# Mutational analysis of a nanobody against a bacterial ABM domain-containing protein

The starting design is a 119-residue nanobody (VHH) that sits across a helical surface and a neighbouring strand of a bacterial ABM domain-containing protein. All structures and binding effects described here are computed, and none is measured.

Target sequence: MNTSSNVLVSIAVLKAKAGKEQALKQELLALVEPTRAEPGNLDYVLFKLRDEQGTFYMREAFRDQAALDAHFSMPYFQRFAATVDDLLEEPLQLIFLEQVSA

Starting design: EVQLLESGGGEVQPGGSLRLSCAASGFTVRLNIMSWYRQAPGKQREWVSVIQPSGSTNYAESVKGRFTISRDNAKNTLYLQMSSLRAEDTAVYYCAKASYSGGIFRIYWGQGTLVTVKP

Predicted complex (target, then binder):
Amino acid sequence: MNTSSNVLVSIAVLKAKAGKEQALKQELLALVEPTRAEPGNLDYVLFKLRDEQGTFYMREAFRDQAALDAHFSMPYFQRFAATVDDLLEEPLQLIFLEQVSA
Amino acid sequence: EVQLLESGGGEVQPGGSLRLSCAASGFTVRLNIMSWYRQAPGKQREWVSVIQPSGSTNYAESVKGRFTISRDNAKNTLYLQMSSLRAEDTAVYYCAKASYSGGIFRIYWGQGTLVTVKP
Repeated sequence: MNTSSNVLVSIAVLKAKAGKEQALKQELLALVEPTRAEPGNLDYVLFKLRDEQGTFYMREAFRDQAALDAHFSMPYFQRFAATVDDLLEEPLQLIFLEQVSA
Repeated sequence: EVQLLESGGGEVQPGGSLRLSCAASGFTVRLNIMSWYRQAPGKQREWVSVIQPSGSTNYAESVKGRFTISRDNAKNTLYLQMSSLRAEDTAVYYCAKASYSGGIFRIYWGQGTLVTVKP
């Protein structure tokens, strides 16, 4: 947080349990449009690891901590959170990043 | 250590009221995103309500206008005031805390408290 920006940039990593890959994909896709409509969301793009089934990356950016808290508090995210443990091989990683290139 | 202990469940007639409590320890309720969920027999767990550190709240459509989430920061306790209860509100109710520290996002769950709305 040594910049003049409060922007939170992160990568979420989600690894599906065997046999749950398509279900996890559909749940993550359902988050995309509502999240992009949030006033505090700056970036939200879902990726799948190439040539591997069941590992997904969400590239994210939110205006500040309050915007990220608002995101986690949205009904669609709370509904996703209700069942996510049944879909994930391991806990969701949330990796915060500092931009080092201009 | 994060601990969440729900209480206040019981049997109630349709149209009745209950207040659920969730005593928390190992963290400060005021500073965290806190939620209520419920699970009816044979069904998936469903979200009920959430309160942010800011105090902002949201509710599932099925409970809007009947349930109120709140907290008492001095007691480090989360509440769910339920009114106008219906048979479909019968479920085990869970307190939950969202956490994203150490690079891991995780939901901590309480053990649940049973609410039964008798026909």

Numbering is sequential along each chain and follows no antibody scheme. On the helical surface, binder I33 lies against target D69 and F72, CDR2 covers target S73 and P75, and binder S35, Y37 and W47 form hydrogen bonds with target Q78. CDR3 runs along the strand, where the backbones of binder G103 and F105 pair with target L94 and L92. The rings of binder Y100 and F105 rest on a hydrophobic patch around target F72. This design is the first baseline, and any design that outranks the baseline replaces it.

## Y100H

With Y100H in CDR3, predicted binding is essentially unchanged, and the baseline stays. Histidine still touches target L94 and F96 but gives up tyrosine's hydrogen bond to Q65 and its contacts with L68 and F72. Those interactions apparently bring little net benefit.

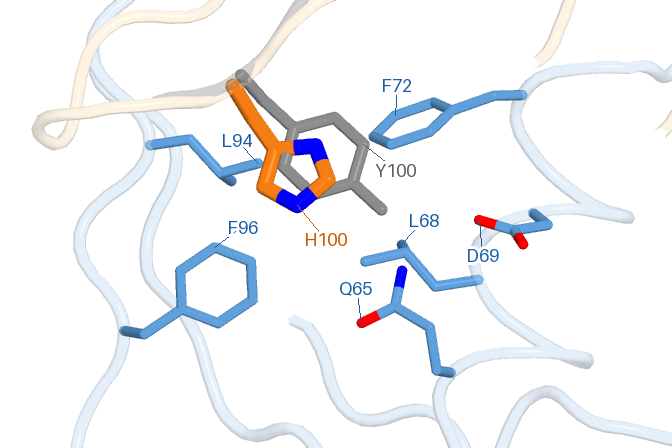
Y100H near target Q65, L68, F72, L94 and F96, with the old side chain in gray, the new one in orange and target residues in blue. These views use one predicted model apiece and draw its polar contacts as dashes; the text goes by what most predictions agree on, which may be fewer bonds.

## S35D

The CDR1 mutation S35D ranks far lower than the baseline. Serine forms a hydrogen bond with target Q78, whereas the aspartate design cannot be placed reliably on the target. A plausible reason is that this site accommodates a small neutral hydroxyl but cannot compensate for burying a charge.

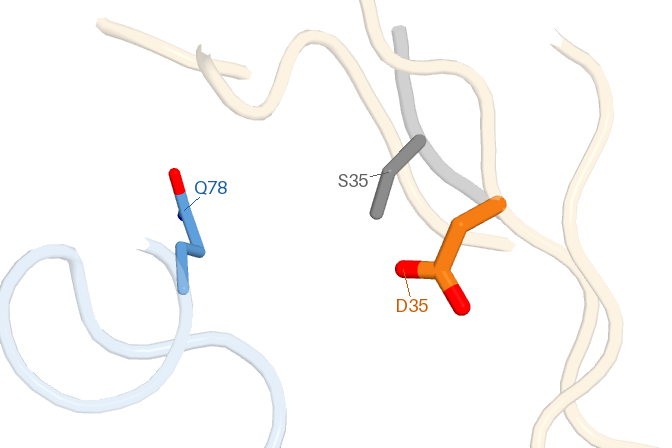
S35D beside target Q78.

## I33V and Y100T

When I33V in CDR1 is combined with Y100T in CDR3, the modelled interface improves, and both mutations enter the baseline. Valine keeps the contacts with target D69 and F72 and adds S73. Threonine stays against target F72, L94 and F96 while releasing Q65 and L68. Nearby, binder Q52 gains a hydrogen bond to target S73 and a contact with A70, and binder P53 meets target D69. The smaller side chains may let CDR2 settle closer, although neither mutation can be credited alone.

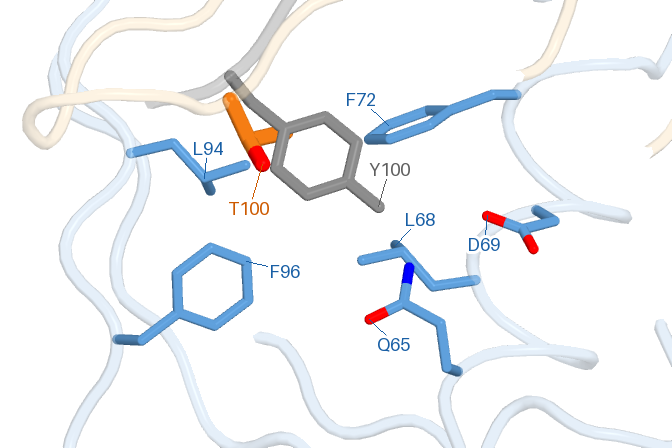
Y100T among target Q65, L68, F72, L94 and F96.

## V33Y and I104Y

Together, V33Y in CDR1 and I104Y in CDR3 are predicted to impair binding severely. Y33 gains a hydrogen bond to target D69 but leaves S73, while Y104 touches target P91 and Q93 as isoleucine does. Hydrogen bonds also appear elsewhere, yet binder Q52, P53 and F105 lose contact with target A70, D69 and F72, respectively. The added bulk may disturb the fit more than new bonds can repay.

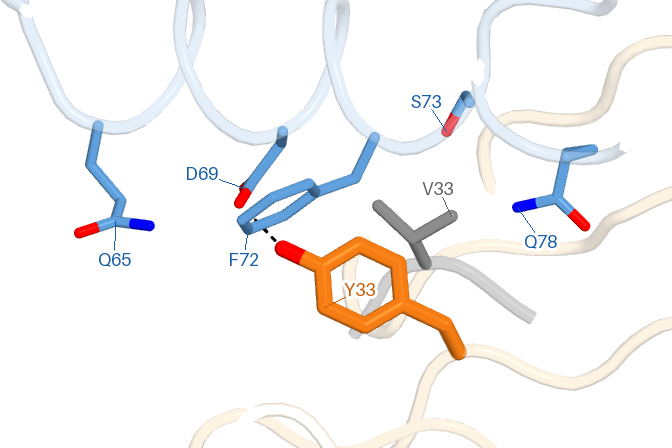
V33Y near target D69, F72 and S73.

## I107L

The design carrying I107L in CDR3 ranks higher and becomes the baseline. Both isomers rest against target A81, and the only contact gained is between binder W47 and target R79. Moving the side-chain branch away from the backbone may ease the fit against the helix, but the contacts do not establish the cause.

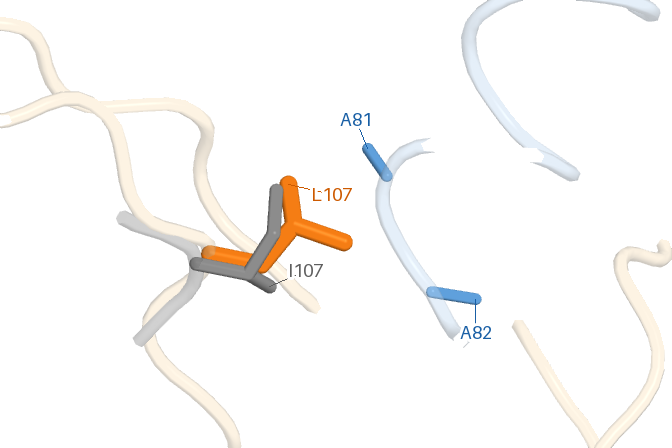
I107L beside target A81 and A82.

## V33Y and Q52L

Pairing V33Y with the CDR2 mutation Q52L makes the modelled interface deteriorate sharply. Y33 again bonds to target D69 and leaves S73. Leucine at 52 touches target D69 and S73, but it loses A70 and has no side-chain group to replace glutamine's hydrogen bond to S73. Binder W47, P53 and N58 also lose packing contacts. Tyrosine at 33 is a common suspect in both designs containing it, though neither isolates it.

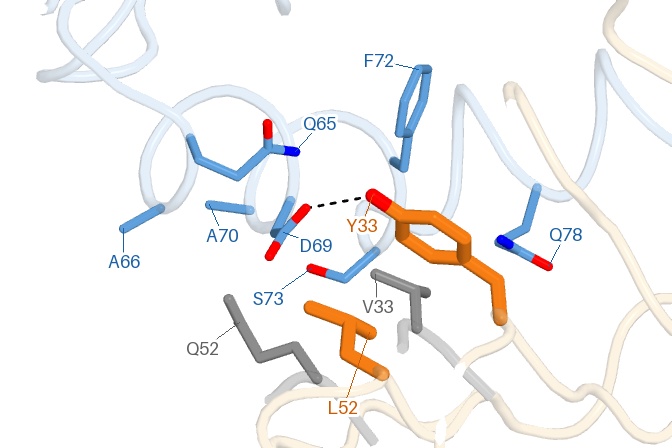
V33Y and Q52L near target D69, A70, F72 and S73.

## N58K and F105L

A design with N58K in CDR2 and F105L in CDR3 is far inferior by the score. Lysine stays against target P75 and adds a hydrogen bond to S73. Leucine preserves the backbone bond to target L92 but no longer reaches F77 or A81, and binder T100, I104 and W109 lose contacts too. Incomplete filling of the hydrophobic patch is a reasonable explanation, although the lysine may contribute.

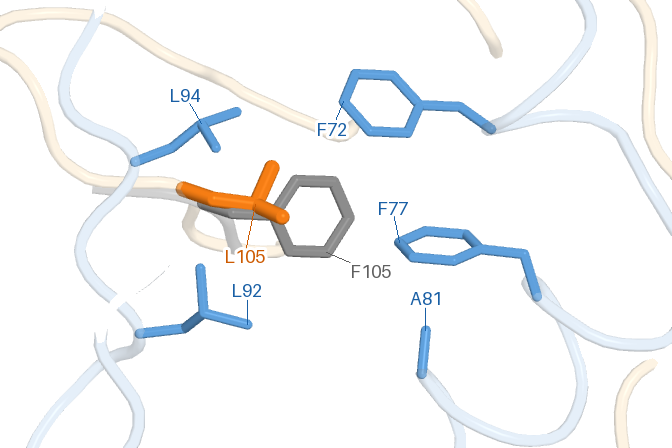
F105L among target F72, F77, A81, L92 and L94.

## V50N and T100V

Predicted binding is greatly reduced by V50N in CDR2 together with T100V in CDR3. Asparagine bonds to the backbone of target S73 but loses valine's contact with Q78. V100 touches target F72 and L94, just as threonine does. Binder V33, Q52 and P53 lose their respective contacts with target F72, A70 and D69. The pattern suggests that a polar group at 50 unsettles packing on the helix, without excluding an effect of T100V.

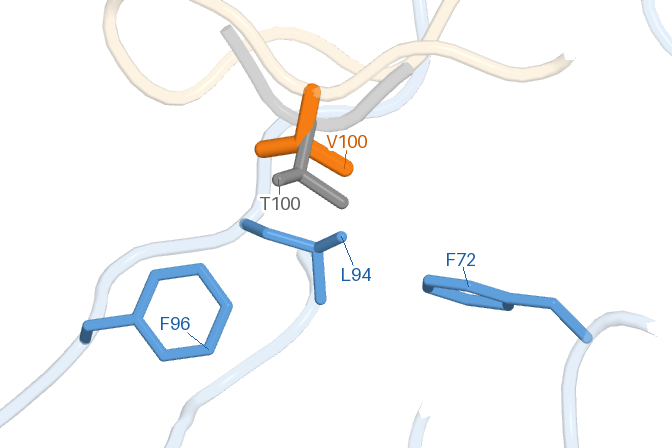
T100V beside target F72, L94 and F96.

## S35V and Q52H

The combination of S35V in CDR1 and Q52H in CDR2 ranks far below the baseline. No dependable arrangement of the complex emerges, so new contacts cannot be assigned. The original residues form hydrogen bonds with target Q78 and S73, respectively. Valine lacks the necessary hydroxyl, and histidine has a different reach from glutamine, so either could be responsible.

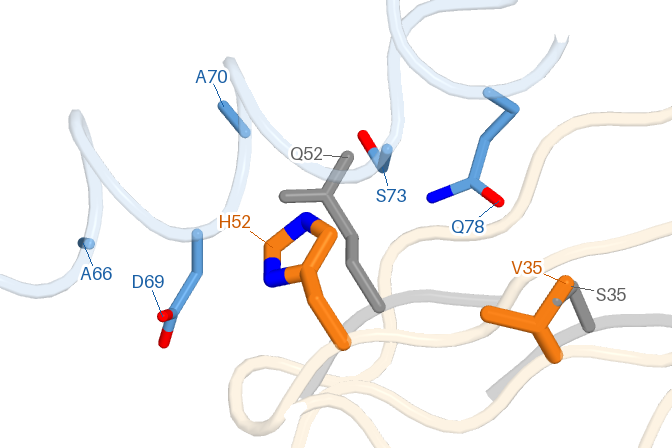
S35V and Q52H near target D69, A70, S73 and Q78.

## G103T and I104W

With the adjacent CDR3 mutations G103T and I104W, the modelled interface deteriorates markedly. Threonine retains the backbone bond to target L94. Tryptophan, however, only grazes target P91 through L94, whereas isoleucine sits against P91 and Q93. Binder T100 also loses target L94, and binder W109 loses target A82. The large indole, the branched threonine or both may fit poorly along the strand.

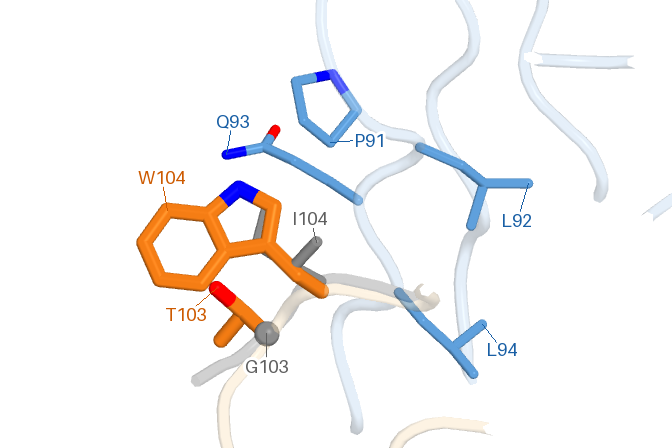
G103T and I104W alongside target P91, L92, Q93 and L94.

## L107Y

On its own, L107Y in CDR3 is predicted to impair binding. Tyrosine keeps the contact with target A81 and adds a hydrogen bond to Q78, but binder F105 and W109 separate from target A81 and A82, respectively. The ring probably crowds its neighbours off this alanine surface, which leucine can share with them.

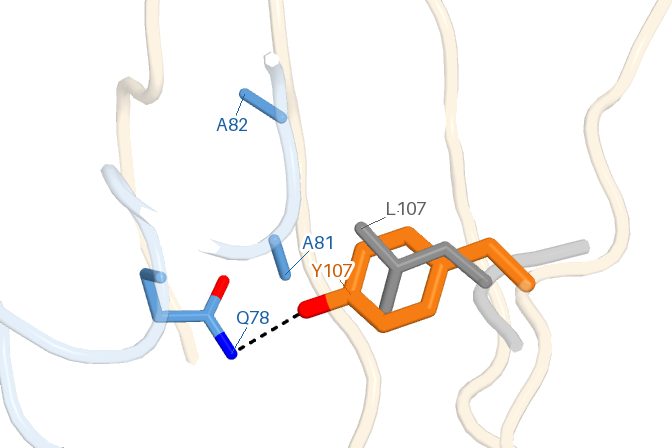
L107Y near target Q78, A81 and A82.

## V50Q and G103V

Introducing V50Q in CDR2 and G103V in CDR3 gives a design that ranks much lower. Its position on the target is too uncertain for contacts to explain the result. In the baseline, V50 lies against target S73 and Q78, and G103 pairs with the backbone of target L94. A longer polar residue at 50 or a β-branched one at 103 could disturb these arrangements.

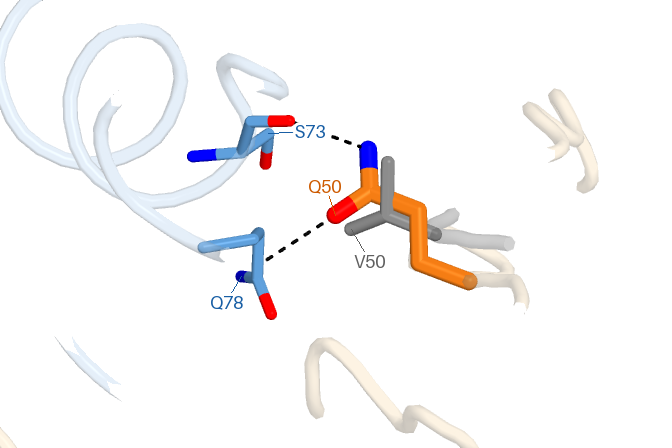
V50Q beside target S73 and Q78.

## N58R and T100D

N58R in CDR2 and T100D in CDR3 together reduce predicted binding substantially. Arginine keeps target P75, reaches M74 and forms a hydrogen bond with S73. Aspartate makes only marginal contact where threonine rests on target F72 and L94, and binder I104 loses target P91. A carboxylate is costly to strip of water beside a hydrophobic patch, which makes T100D the likelier, though unproven, cause.

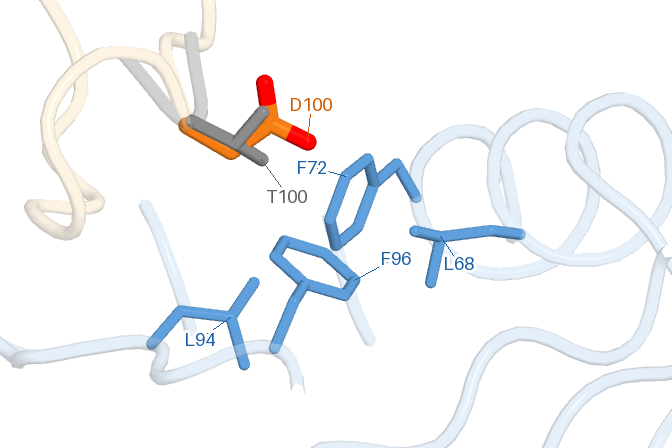
T100D near target L68, F72, L94 and F96.

## V33S

The single CDR1 mutation V33S is far inferior by the score. Valine contacts target D69, F72 and S73, but with serine the model finds no reliable binding position. Since nothing else changes, the result suggests that position 33 needs enough nonpolar surface to cover this part of the helix.

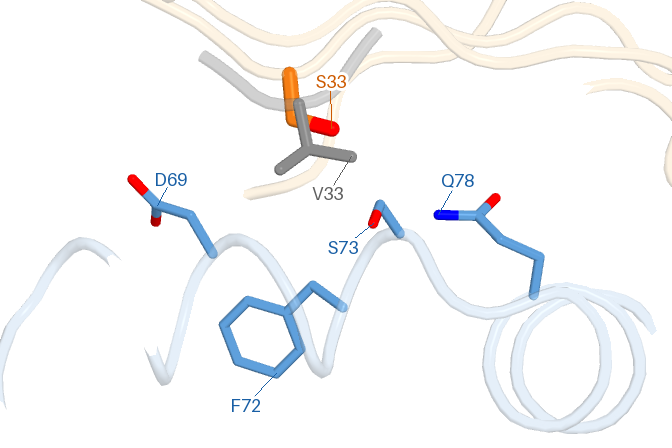
V33S near target D69, F72, S73 and Q78.

## T28L and S99D

T28L in CDR1 and S99D in CDR3 leave predicted binding about the same and are not carried forward. Neither position touches the target consistently before or after mutation, and the only loss is between binder I104 and target Q93. Aspartate is probably tolerated at 99 because it lies outside the contact surface.

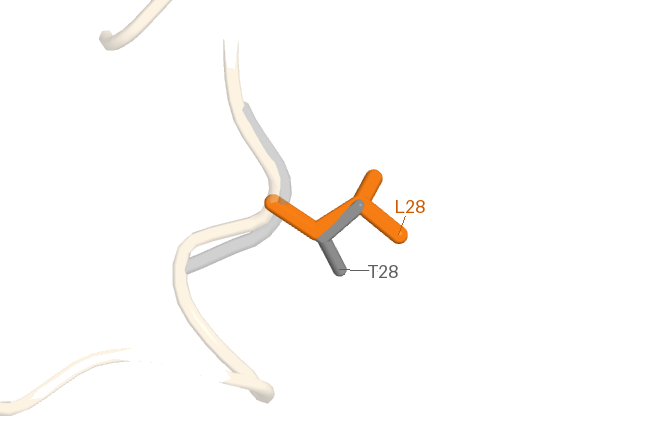
T28L, with no target residue close enough to be drawn.

## N58H and G103N

Predicted binding is improved by N58H in CDR2 with G103N in CDR3, and both join the baseline. Histidine keeps target P75 and adds contact with S73. Asparagine preserves the backbone bond to target L94 and reaches I95 with a side chain that glycine lacks. Binder T100 loses target L94, but the broader coverage appears to outweigh this. The share owed to each mutation is unresolved.

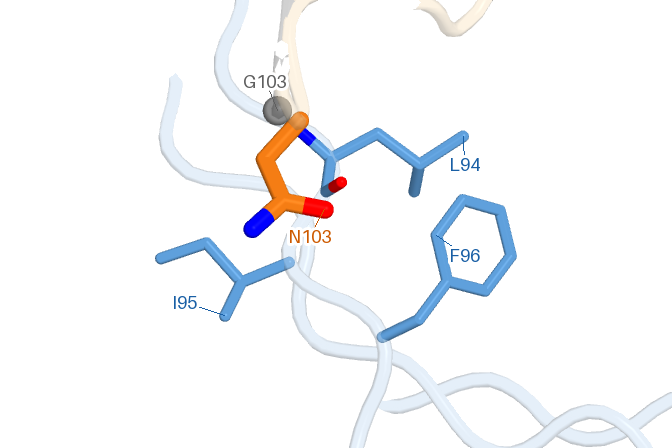
G103N alongside target L94, I95 and F96.

## The final design and the target's preferences

The best design carries I33V, N58H, Y100T, G103N and I107L. It ranks far higher than the starting design, and its interface is predicted with confidence.

Final design: EVQLLESGGGEVQPGGSLRLSCAASGFTVRLNVMSWYRQAPGKQREWVSVIQPSGSTHYAESVKGRFTISRDNAKNTLYLQMSSLRAEDTAVYYCAKASTSGNIFRLYWGQGTLVTVKP

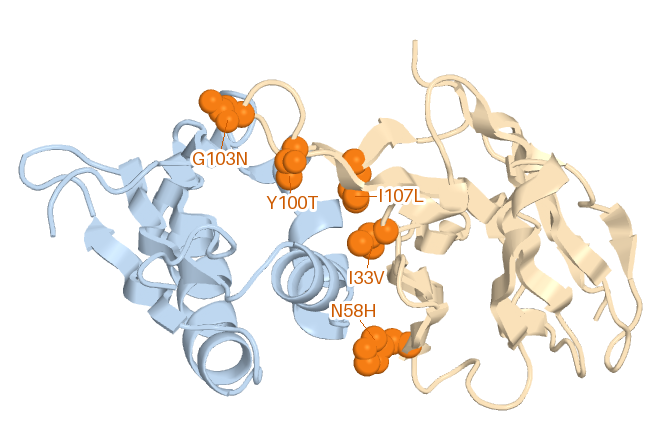
The final complex, with the target in pale blue, the binder in pale orange and the side chains that differ from the start as orange spheres.

On the helical surface, the predictions favor a close fit with neutral hydrogen-bonding partners. Target Q78 is held by binder S35, Y37 and W47, although the two aromatic residues are never varied. Compact nonpolar side chains are preferred at binder positions 33 and 50, with valine at both. Binder Q52 supplies hydrogen bonds to target S73 and the backbone of A70, while binder H58 covers target S73 and P75.

Along the strand and hydrophobic patch, the predictions favor backbone pairing of binder 103 and 105 with target L94 and L92. Asparagine suits binder position 103 and isoleucine suits 104, while phenylalanine at 105 spans target F72, F77, A81 and L92. Binder position 100 needs no aromatic ring, as threonine suffices, and leucine is preferred at 107 over isoleucine or tyrosine.

The clearest things to avoid in the binder, each shown by a single mutation, are aspartate at 35, serine at 33 and tyrosine at 107. Paired mutations argue more tentatively against large aromatics at 33 and 104, polar amides at 50, loss of glutamine at 52, long cationic residues at 58, aspartate at 100, β-branching at 103 and a smaller residue at 105. Several lower-ranked designs gain hydrogen bonds while losing packing nearby, so the predictions favor a new polar contact only where the surrounding fit is preserved.